# A nanobody against a Lentzea DUF4258 protein

Our starting design is a nanobody that sits across a helical face of its target, a DUF4258 domain-containing protein from Lentzea, and reaches the neighboring strand and loop with CDR3.

Target, possibly one domain of the protein: MDHLHRIEYRRRKPSGALDLELVEEVVDHGWYIRKGEEWRRHYTLECAHDFLSRTETKAGTFAVSVWRDGVRVCTVAMEWSPTKG

Starting nanobody: QVQLVESGGGLVQPGGSLRLSCAASGFTFSDYSMNWYRQVPGQGLEWVTSINRSGYQFYADSVKGRFTVSRDNPKSTVSLQMNSLKPEDTGVYYCMALRLGPRREEHWGQGTQVTVSS

The predicted pose of the binder on its target:
Amino acid sequence: MDHLHRIEYRRRKPSGALDLELVEEVVDHGWYIRKGEEWRRHYTLECAHDFLSRTETKAGTFAVSVWRDGVRVCTVAMEWSPTKG
Amino acid sequence: QVQLVESGGGLVQPGGSLRLSCAASGFTFSDYSMNWYRQVPGQGLEWVTSINRSGYQFYADSVKGRFTVSRDNPKSTVSLQMNSLKPEDTGVYYCMALRLGPRREEHWGQGTQVTVSS
């Protein structure tokens, strides 16, 4: 069964305000059947590292949220830095 | 034909070490994040560690500081160094390749048995 994932990337300003900067929409073909918060955090962080790298996003602090079929299932905070490698 | 083949499993005493390897073929290895999962007796499938295309490493809390994941893109291999092994690390360890982005794909190996016992 296919599920729509909307992944929202909000940059944290020095003031603490969150600014929606990027959105990625992907189809999950049932692979998101892992359970537990640790798995959801891992998935969200891995998606973020992949997308922020592909879009060449500048370093910063982000709040990253995954919405599955319109329901938010995870939010994580992360520090992003482009990899030199 | 996509293939992932795990190796390096075995029987070790608590506190011992093992190094698992996963050889990949049939896809562009550098486009995938590489993942290790384990099937623990009496429990479901558990995520252990991942290494993304850029070499960034992710670890489950239960293995942080004891396990190290690495990848060798020219050889199309991912490795898992497991140190300070505990009986609760016993299980079948699976290699999984995940292509992220708009068209996600996953491929699974057949698993290799790790047994940690006195």

Numbering is sequential along each chain, rather than by an antibody scheme. Every structure and outcome here is a model's prediction, untested by experiment.

The nanobody's framework residues Y37 and W47 lean on target W39. Its S33 and S50 hydrogen-bond to target E46 and H42, and its R53 forms a salt bridge with target D50. Each variant mutates the running best and is compared with it.

## The CDR2 and CDR3 surfaces

Q: What happens with F58L, L100Y, R104K and E106V?

A: The variant is predicted to bind worse, and the model cannot place it reliably. F58 covered the target helix from H42 to H49, L100 lay against target E46, C47 and D50, R104 hydrogen-bonded to target Y43, and E106 paired with target R34. Any of these could matter.

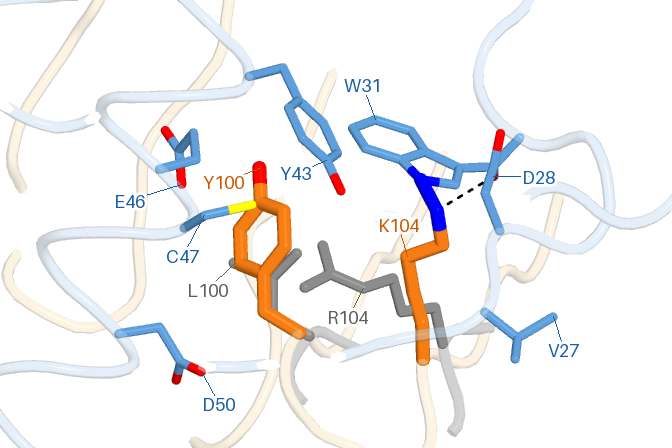
R104K and L100Y near target Y43, E46 and D50, with old side chains gray, new ones orange and target residues blue. Each close-up shows one of several predicted models, with close polar atoms joined by dashes; the text goes by what most predictions agree on, which may be fewer bonds.

Q: What about G101L and E105D in CDR3?

A: The calculation disfavors them and finds no dependable pose. G101 only grazed target E24, V26, D50 and R54, and E105 had no lasting contact. Leucine may crowd the loop, but the contacts do not settle the cause.

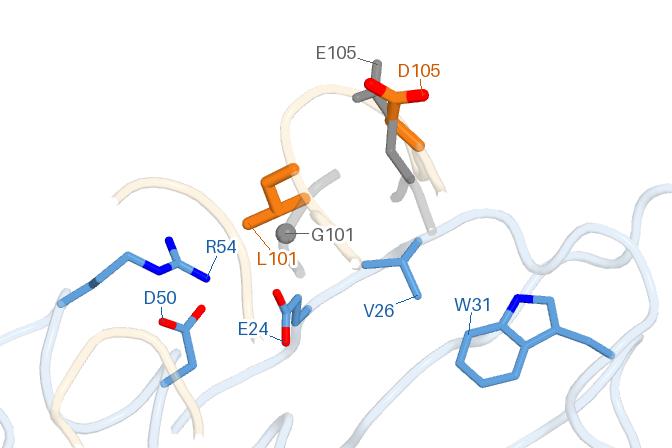
G101L and E105D with target E24, V26, D50 and R54.

Q: How do Y56R, Q57L, F58Y and E106Y fare?

A: They are predicted to improve binding greatly and become the running best. R56 stays against target H49 and also reaches target K84, while L57 makes no stable contact. Y58 keeps an aromatic ring on the helix and adds a hydrogen bond to target H49. Y106 gives up the salt bridge to target R34, but rests on target W31 and hydrogen-bonds to the backbone of target H29. The unchanged R104 gains a salt bridge to target E24. Tyrosine's pairing of ring and hydroxyl plausibly suits both sites, though no mutation can take sole credit.

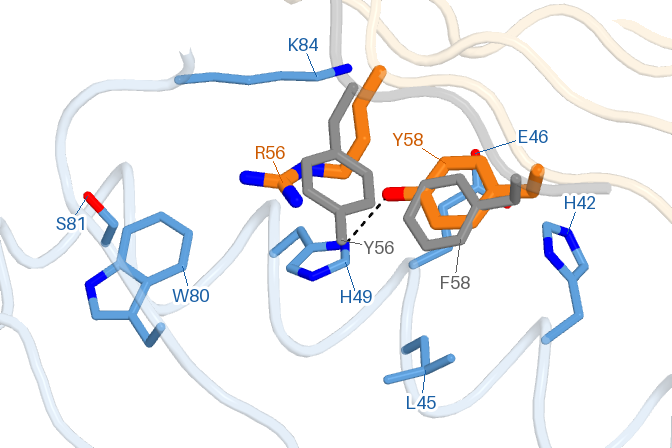
F58Y and Y56R with target H42, E46, H49 and K84.

Q: Now what do G101D and P102S do?

A: This variant is predicted to bind better, so both mutations are carried forward. D101 settles against target R54, a reasonable neighbor for an acid, while S102 merely brushes target V26. R104 gains a backbone hydrogen bond with target V27, and the nanobody's L45 meets target W31, although framework hydrogen bonds to target W39 and H42 disappear. Removing proline may let CDR3 lie better along the strand.

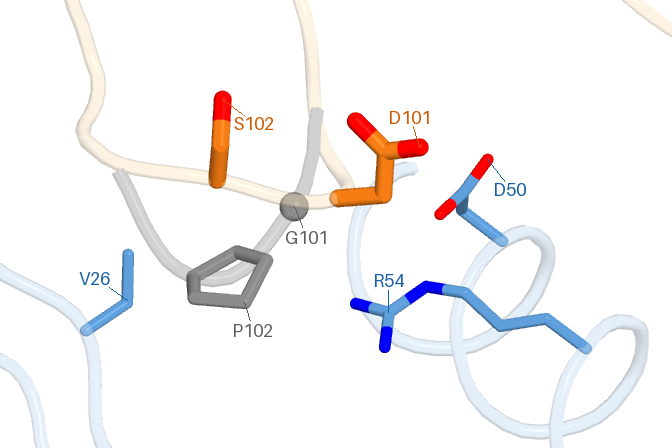
G101D and P102S with target V26, D50 and R54.

## CDR3 and its neighbors on the helix

Q: Suppose we make L100G and Y106L?

A: The pair is strongly disfavored by the calculation, and its placement becomes uncertain. Glycine removes the side chain that lay against target E46 and D50. Leucine cannot supply the hydrogen bond Y106 now makes to target D28.

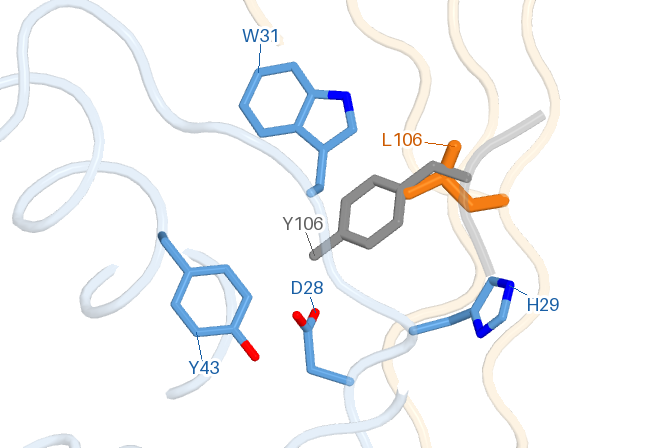
Y106L, overlaid on the earlier pose, with target D28, H29 and W31.

Q: And S33T with L100T?

A: By the model, this variant is far less likely to bind, and no trustworthy pose emerges. Both original residues met target E46. Threonine keeps the hydroxyl at 33 but adds a methyl, and at 100 it is shorter and more polar than leucine. Either could spoil a close fit.

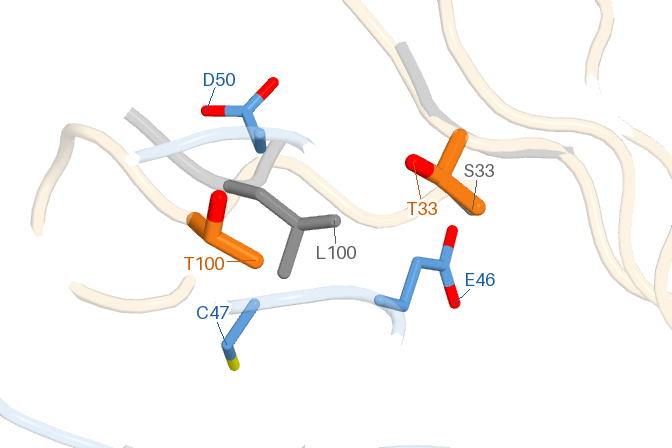
L100T and S33T, overlaid on the earlier pose, with target E46, C47 and D50.

Q: What follows from S50A, R53S, Y58T and Y106K?

A: They are predicted to impair binding severely, leaving the pose unresolved. The mutations remove the hydroxyl that bonded to target H42, the charge that paired with target D50, and the rings against target H49 and W31. Their separate costs are unknown.

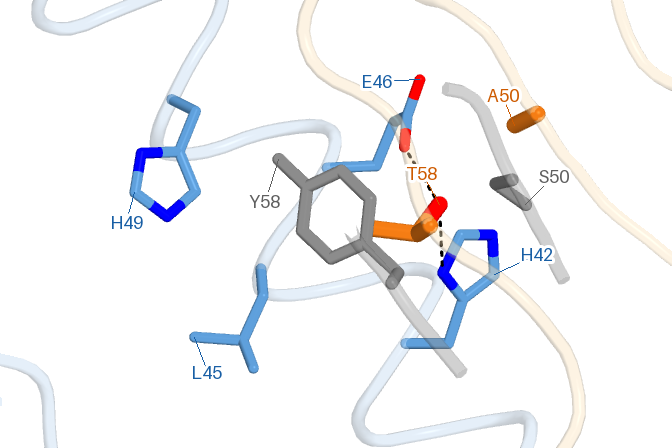
Y58T and S50A with target H42, L45, E46 and H49.

Q: What if R56F accompanies Y106L?

A: The variant is predicted to bind much worse, although it can still be placed. F56 touches target H49 as arginine did. L106 stays on target W31 but loses target D28, and elsewhere R103 loses its salt bridge to target D2. Nonpolar contact alone may be insufficient at 106, though R56F could also contribute.

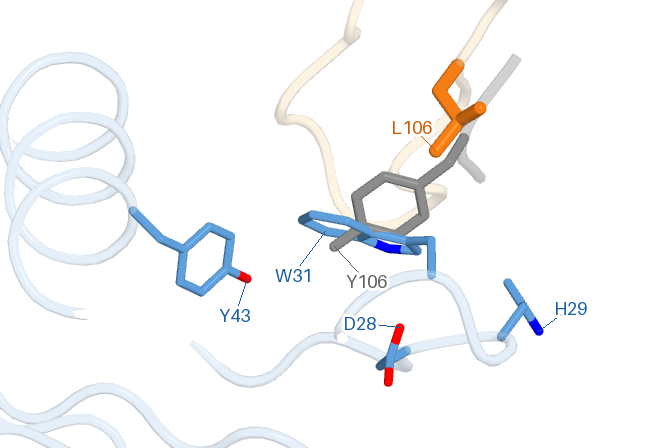
Y106L with target D28, H29, W31 and Y43.

## The arginines and the residues around them

Q: How does the design respond to R53Y and R104Y?

A: The calculation heavily disfavors the variant and yields no reliable complex. Both arginines sat near the like-charged target R54, but R53 paired with target D50, and R104 paired with target E24 and hydrogen-bonded to target Y43. Those attractions probably outweigh the repulsion, and tyrosine cannot form a salt bridge.

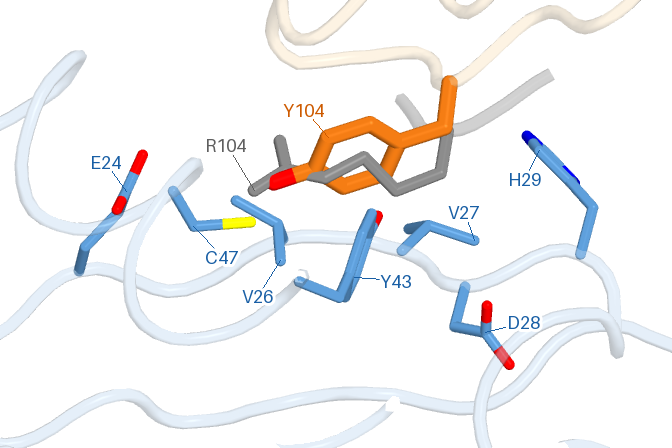
R104Y with target E24, V26, D28 and Y43.

Q: Consider S50K, N52T, R53K and R56N, all in CDR2. What results?

A: Binding is predicted to be far worse, with no settled pose. The original residues met target H42, E46, D50 and H49, respectively. K53 preserves the positive charge, but K50 puts a long, charged chain where a small serine fitted, which may obstruct the helix.

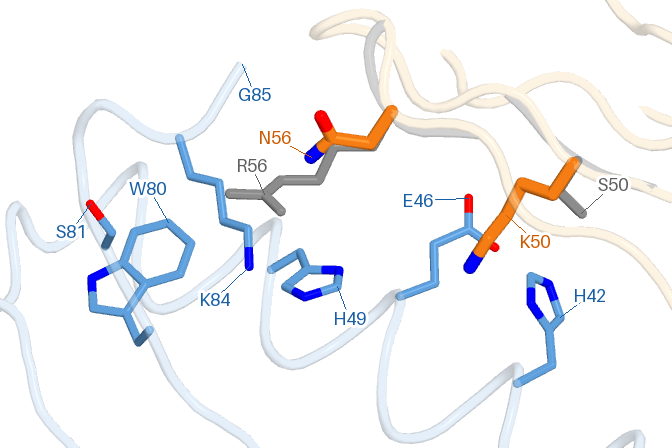
S50K and R56N, overlaid on the earlier pose, with target H42, E46 and H49.

Q: What of S50G, N52D, R56K and R103Y?

A: This set is much less likely to bind, by the model, though it retains a pose. G50 loses the hydrogen bond to target H42, which N35 picks up. D52 sits against target E46, acid beside acid, while K56 still touches target H49. Y103 keeps contact with target D2, V27 and H29, but a hydrogen bond replaces the salt bridge to target D2. Poorer charge matching is one possible cause.

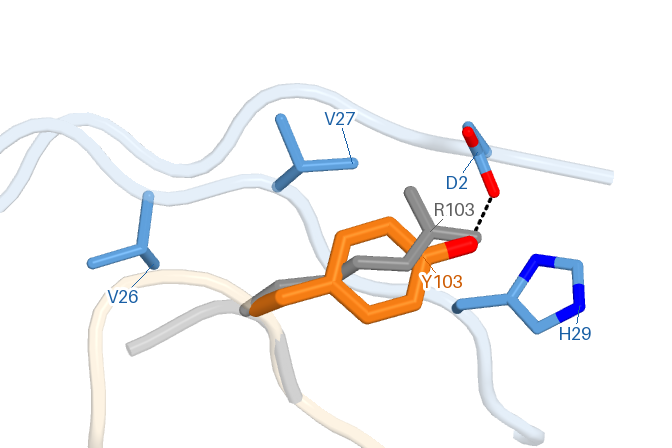
R103Y with target D2, V27 and H29.

## The aromatic contacts and the helical face

Q: Where do Y58F, D101G, R104S and Y106E lead?

A: They are predicted to impair binding sharply, and the model cannot seat the nanobody with confidence. The tyrosine hydroxyls that bonded to target H49 and D28 are gone, as is the side chain against target R54. Serine is also too short to span target E24 and Y43 as R104 did.

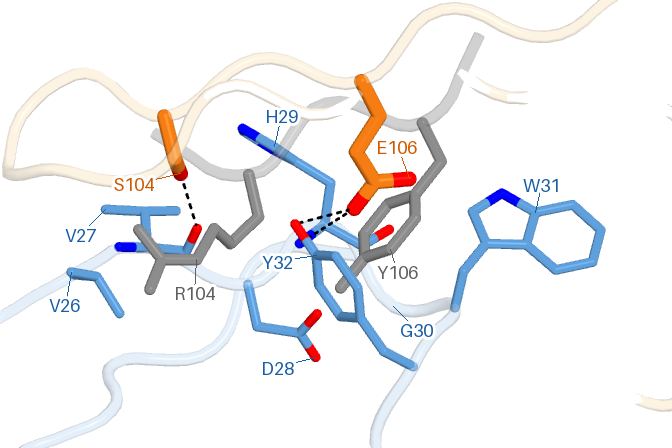
R104S and Y106E with target V26, V27, D28 and W31.

Q: And if Y58F, D101G and Y106E come with R56Y instead?

A: This too is strongly disfavored by the calculation, but it has a pose, suggesting that keeping R104 may help. All these positions return to their starting residues. Y56 still touches target H49, but F58 loses the hydrogen bond to it, and G101 leaves target R54. E106 meets target W31 without engaging target D28. Retaining L57 and S102 apparently does not compensate.

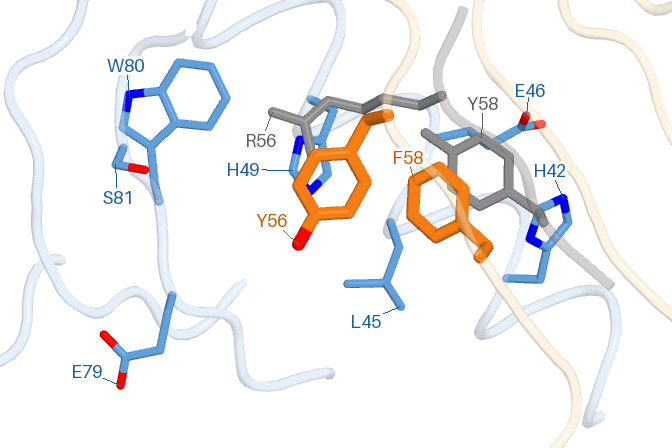
Y58F and R56Y with target H42, L45, E46 and H49.

Q: What is the effect of S33T and S50F?

A: The variant is predicted to bind far worse, and its position is unclear. The serines hydrogen-bonded to target E46 and H42. Phenylalanine lacks a hydroxyl, like every replacement tried at 50, and its bulk may add crowding.

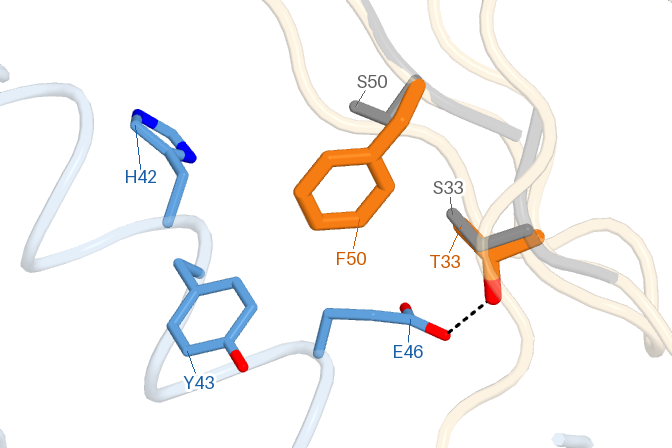
S50F and S33T with target H42, Y43 and E46.

Q: How about R53W, R56F, Y58N and Y106K?

A: The model rates binding as much less likely and offers no firm pose. Tryptophan cannot replace the salt bridge to target D50, and the tyrosines against target H49 and W31 are gone. Adding rings at 53 and 56 does not appear to make up for this.

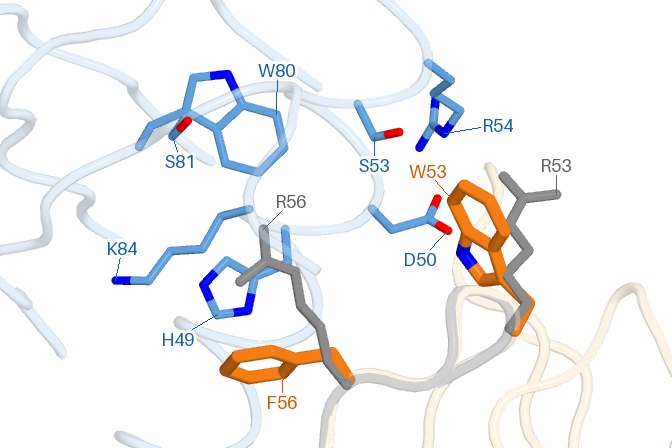
R53W and R56F, overlaid on the earlier pose, with target H49, D50 and R54.

## CDR3 along the strand and loop

Q: What comes of D101G, R104F, E105T and Y106F?

A: They are predicted to impair binding, though a pose remains. F104 lies against target W31, giving up arginine's bonds to target E24, V27, H29 and Y43. F106 touches target H29 and W31 but cannot hydrogen-bond to target D28. G101 only skims the surface, and T105 has no lasting contact. Ring contacts seem an incomplete substitute for the polar network.

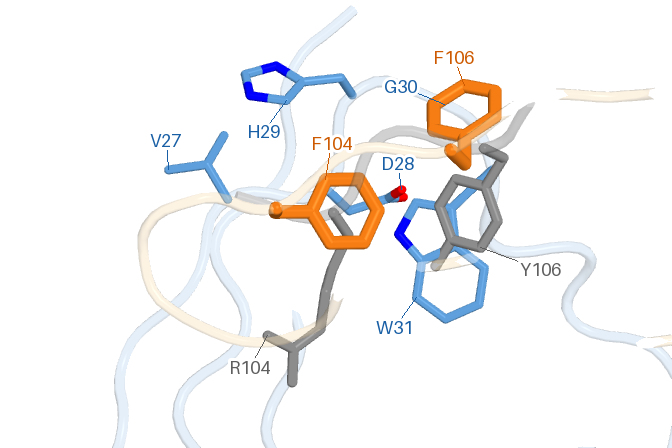
R104F and Y106F, with the old binder overlaid on the new pose, near target D28, H29 and W31.

Q: What do L100R and Y106M bring?

A: The calculation disfavors them by a wide margin, without a credible pose. Arginine might seem suited to target E46 and D50, but leucine's compact, nonpolar shape may matter more. Methionine lacks the ring and hydroxyl with which Y106 met target W31 and D28.

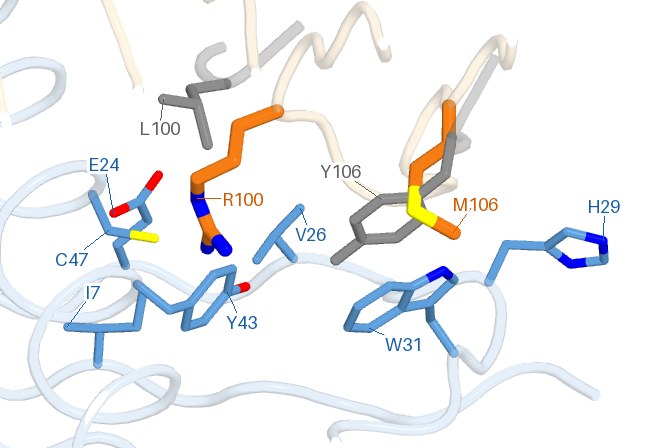
L100R and Y106M, overlaid on the earlier pose, with target H29, W31, Y43 and C47.

## What the target wants

The best design overall carries Y56R, Q57L, F58Y, G101D, P102S and E106Y. It is predicted to bind far better than the start, with a confidently modelled interface.

Final nanobody: QVQLVESGGGLVQPGGSLRLSCAASGFTFSDYSMNWYRQVPGQGLEWVTSINRSGRLYYADSVKGRFTVSRDNPKSTVSLQMNSLKPEDTGVYYCMALRLDSRREYHWGQGTQVTVSS

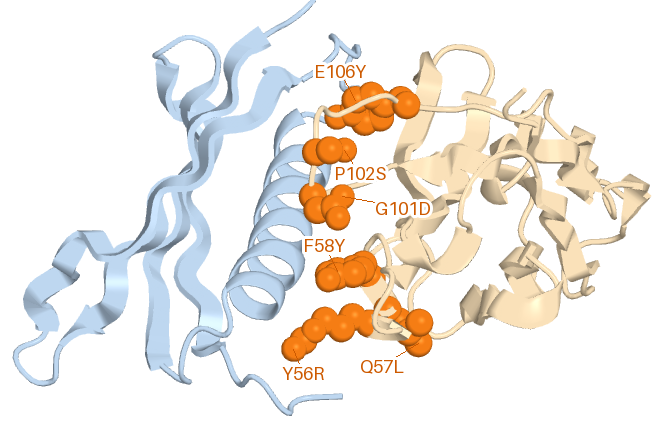
The whole final complex, with the target pale blue, the nanobody pale orange and side chains that differ from the start as orange spheres.

Because mutations always came in groups, preferences at single positions are inferences. On the helical face, the predictions favor small hydroxyl residues, S33 and S50, for target E46 and H42, and R53 for target D50. They favor R56 and Y58 against target H49, a nonpolar L100 against target E46 and D50, and an acidic D101 beside target R54.

Along the strand and loops, they favor R103 and R104 for target D2 and E24, and Y106, whose ring and hydroxyl can serve target W31 and D28 together. The framework's Y37, L45, W47 and W108, never varied, provide nonpolar cover around target W31 and W39.

The predictions argue against replacing L100 or the two interface serines, trading the salt-bridging arginines for rings, and stripping the hydroxyls from Y58 and Y106.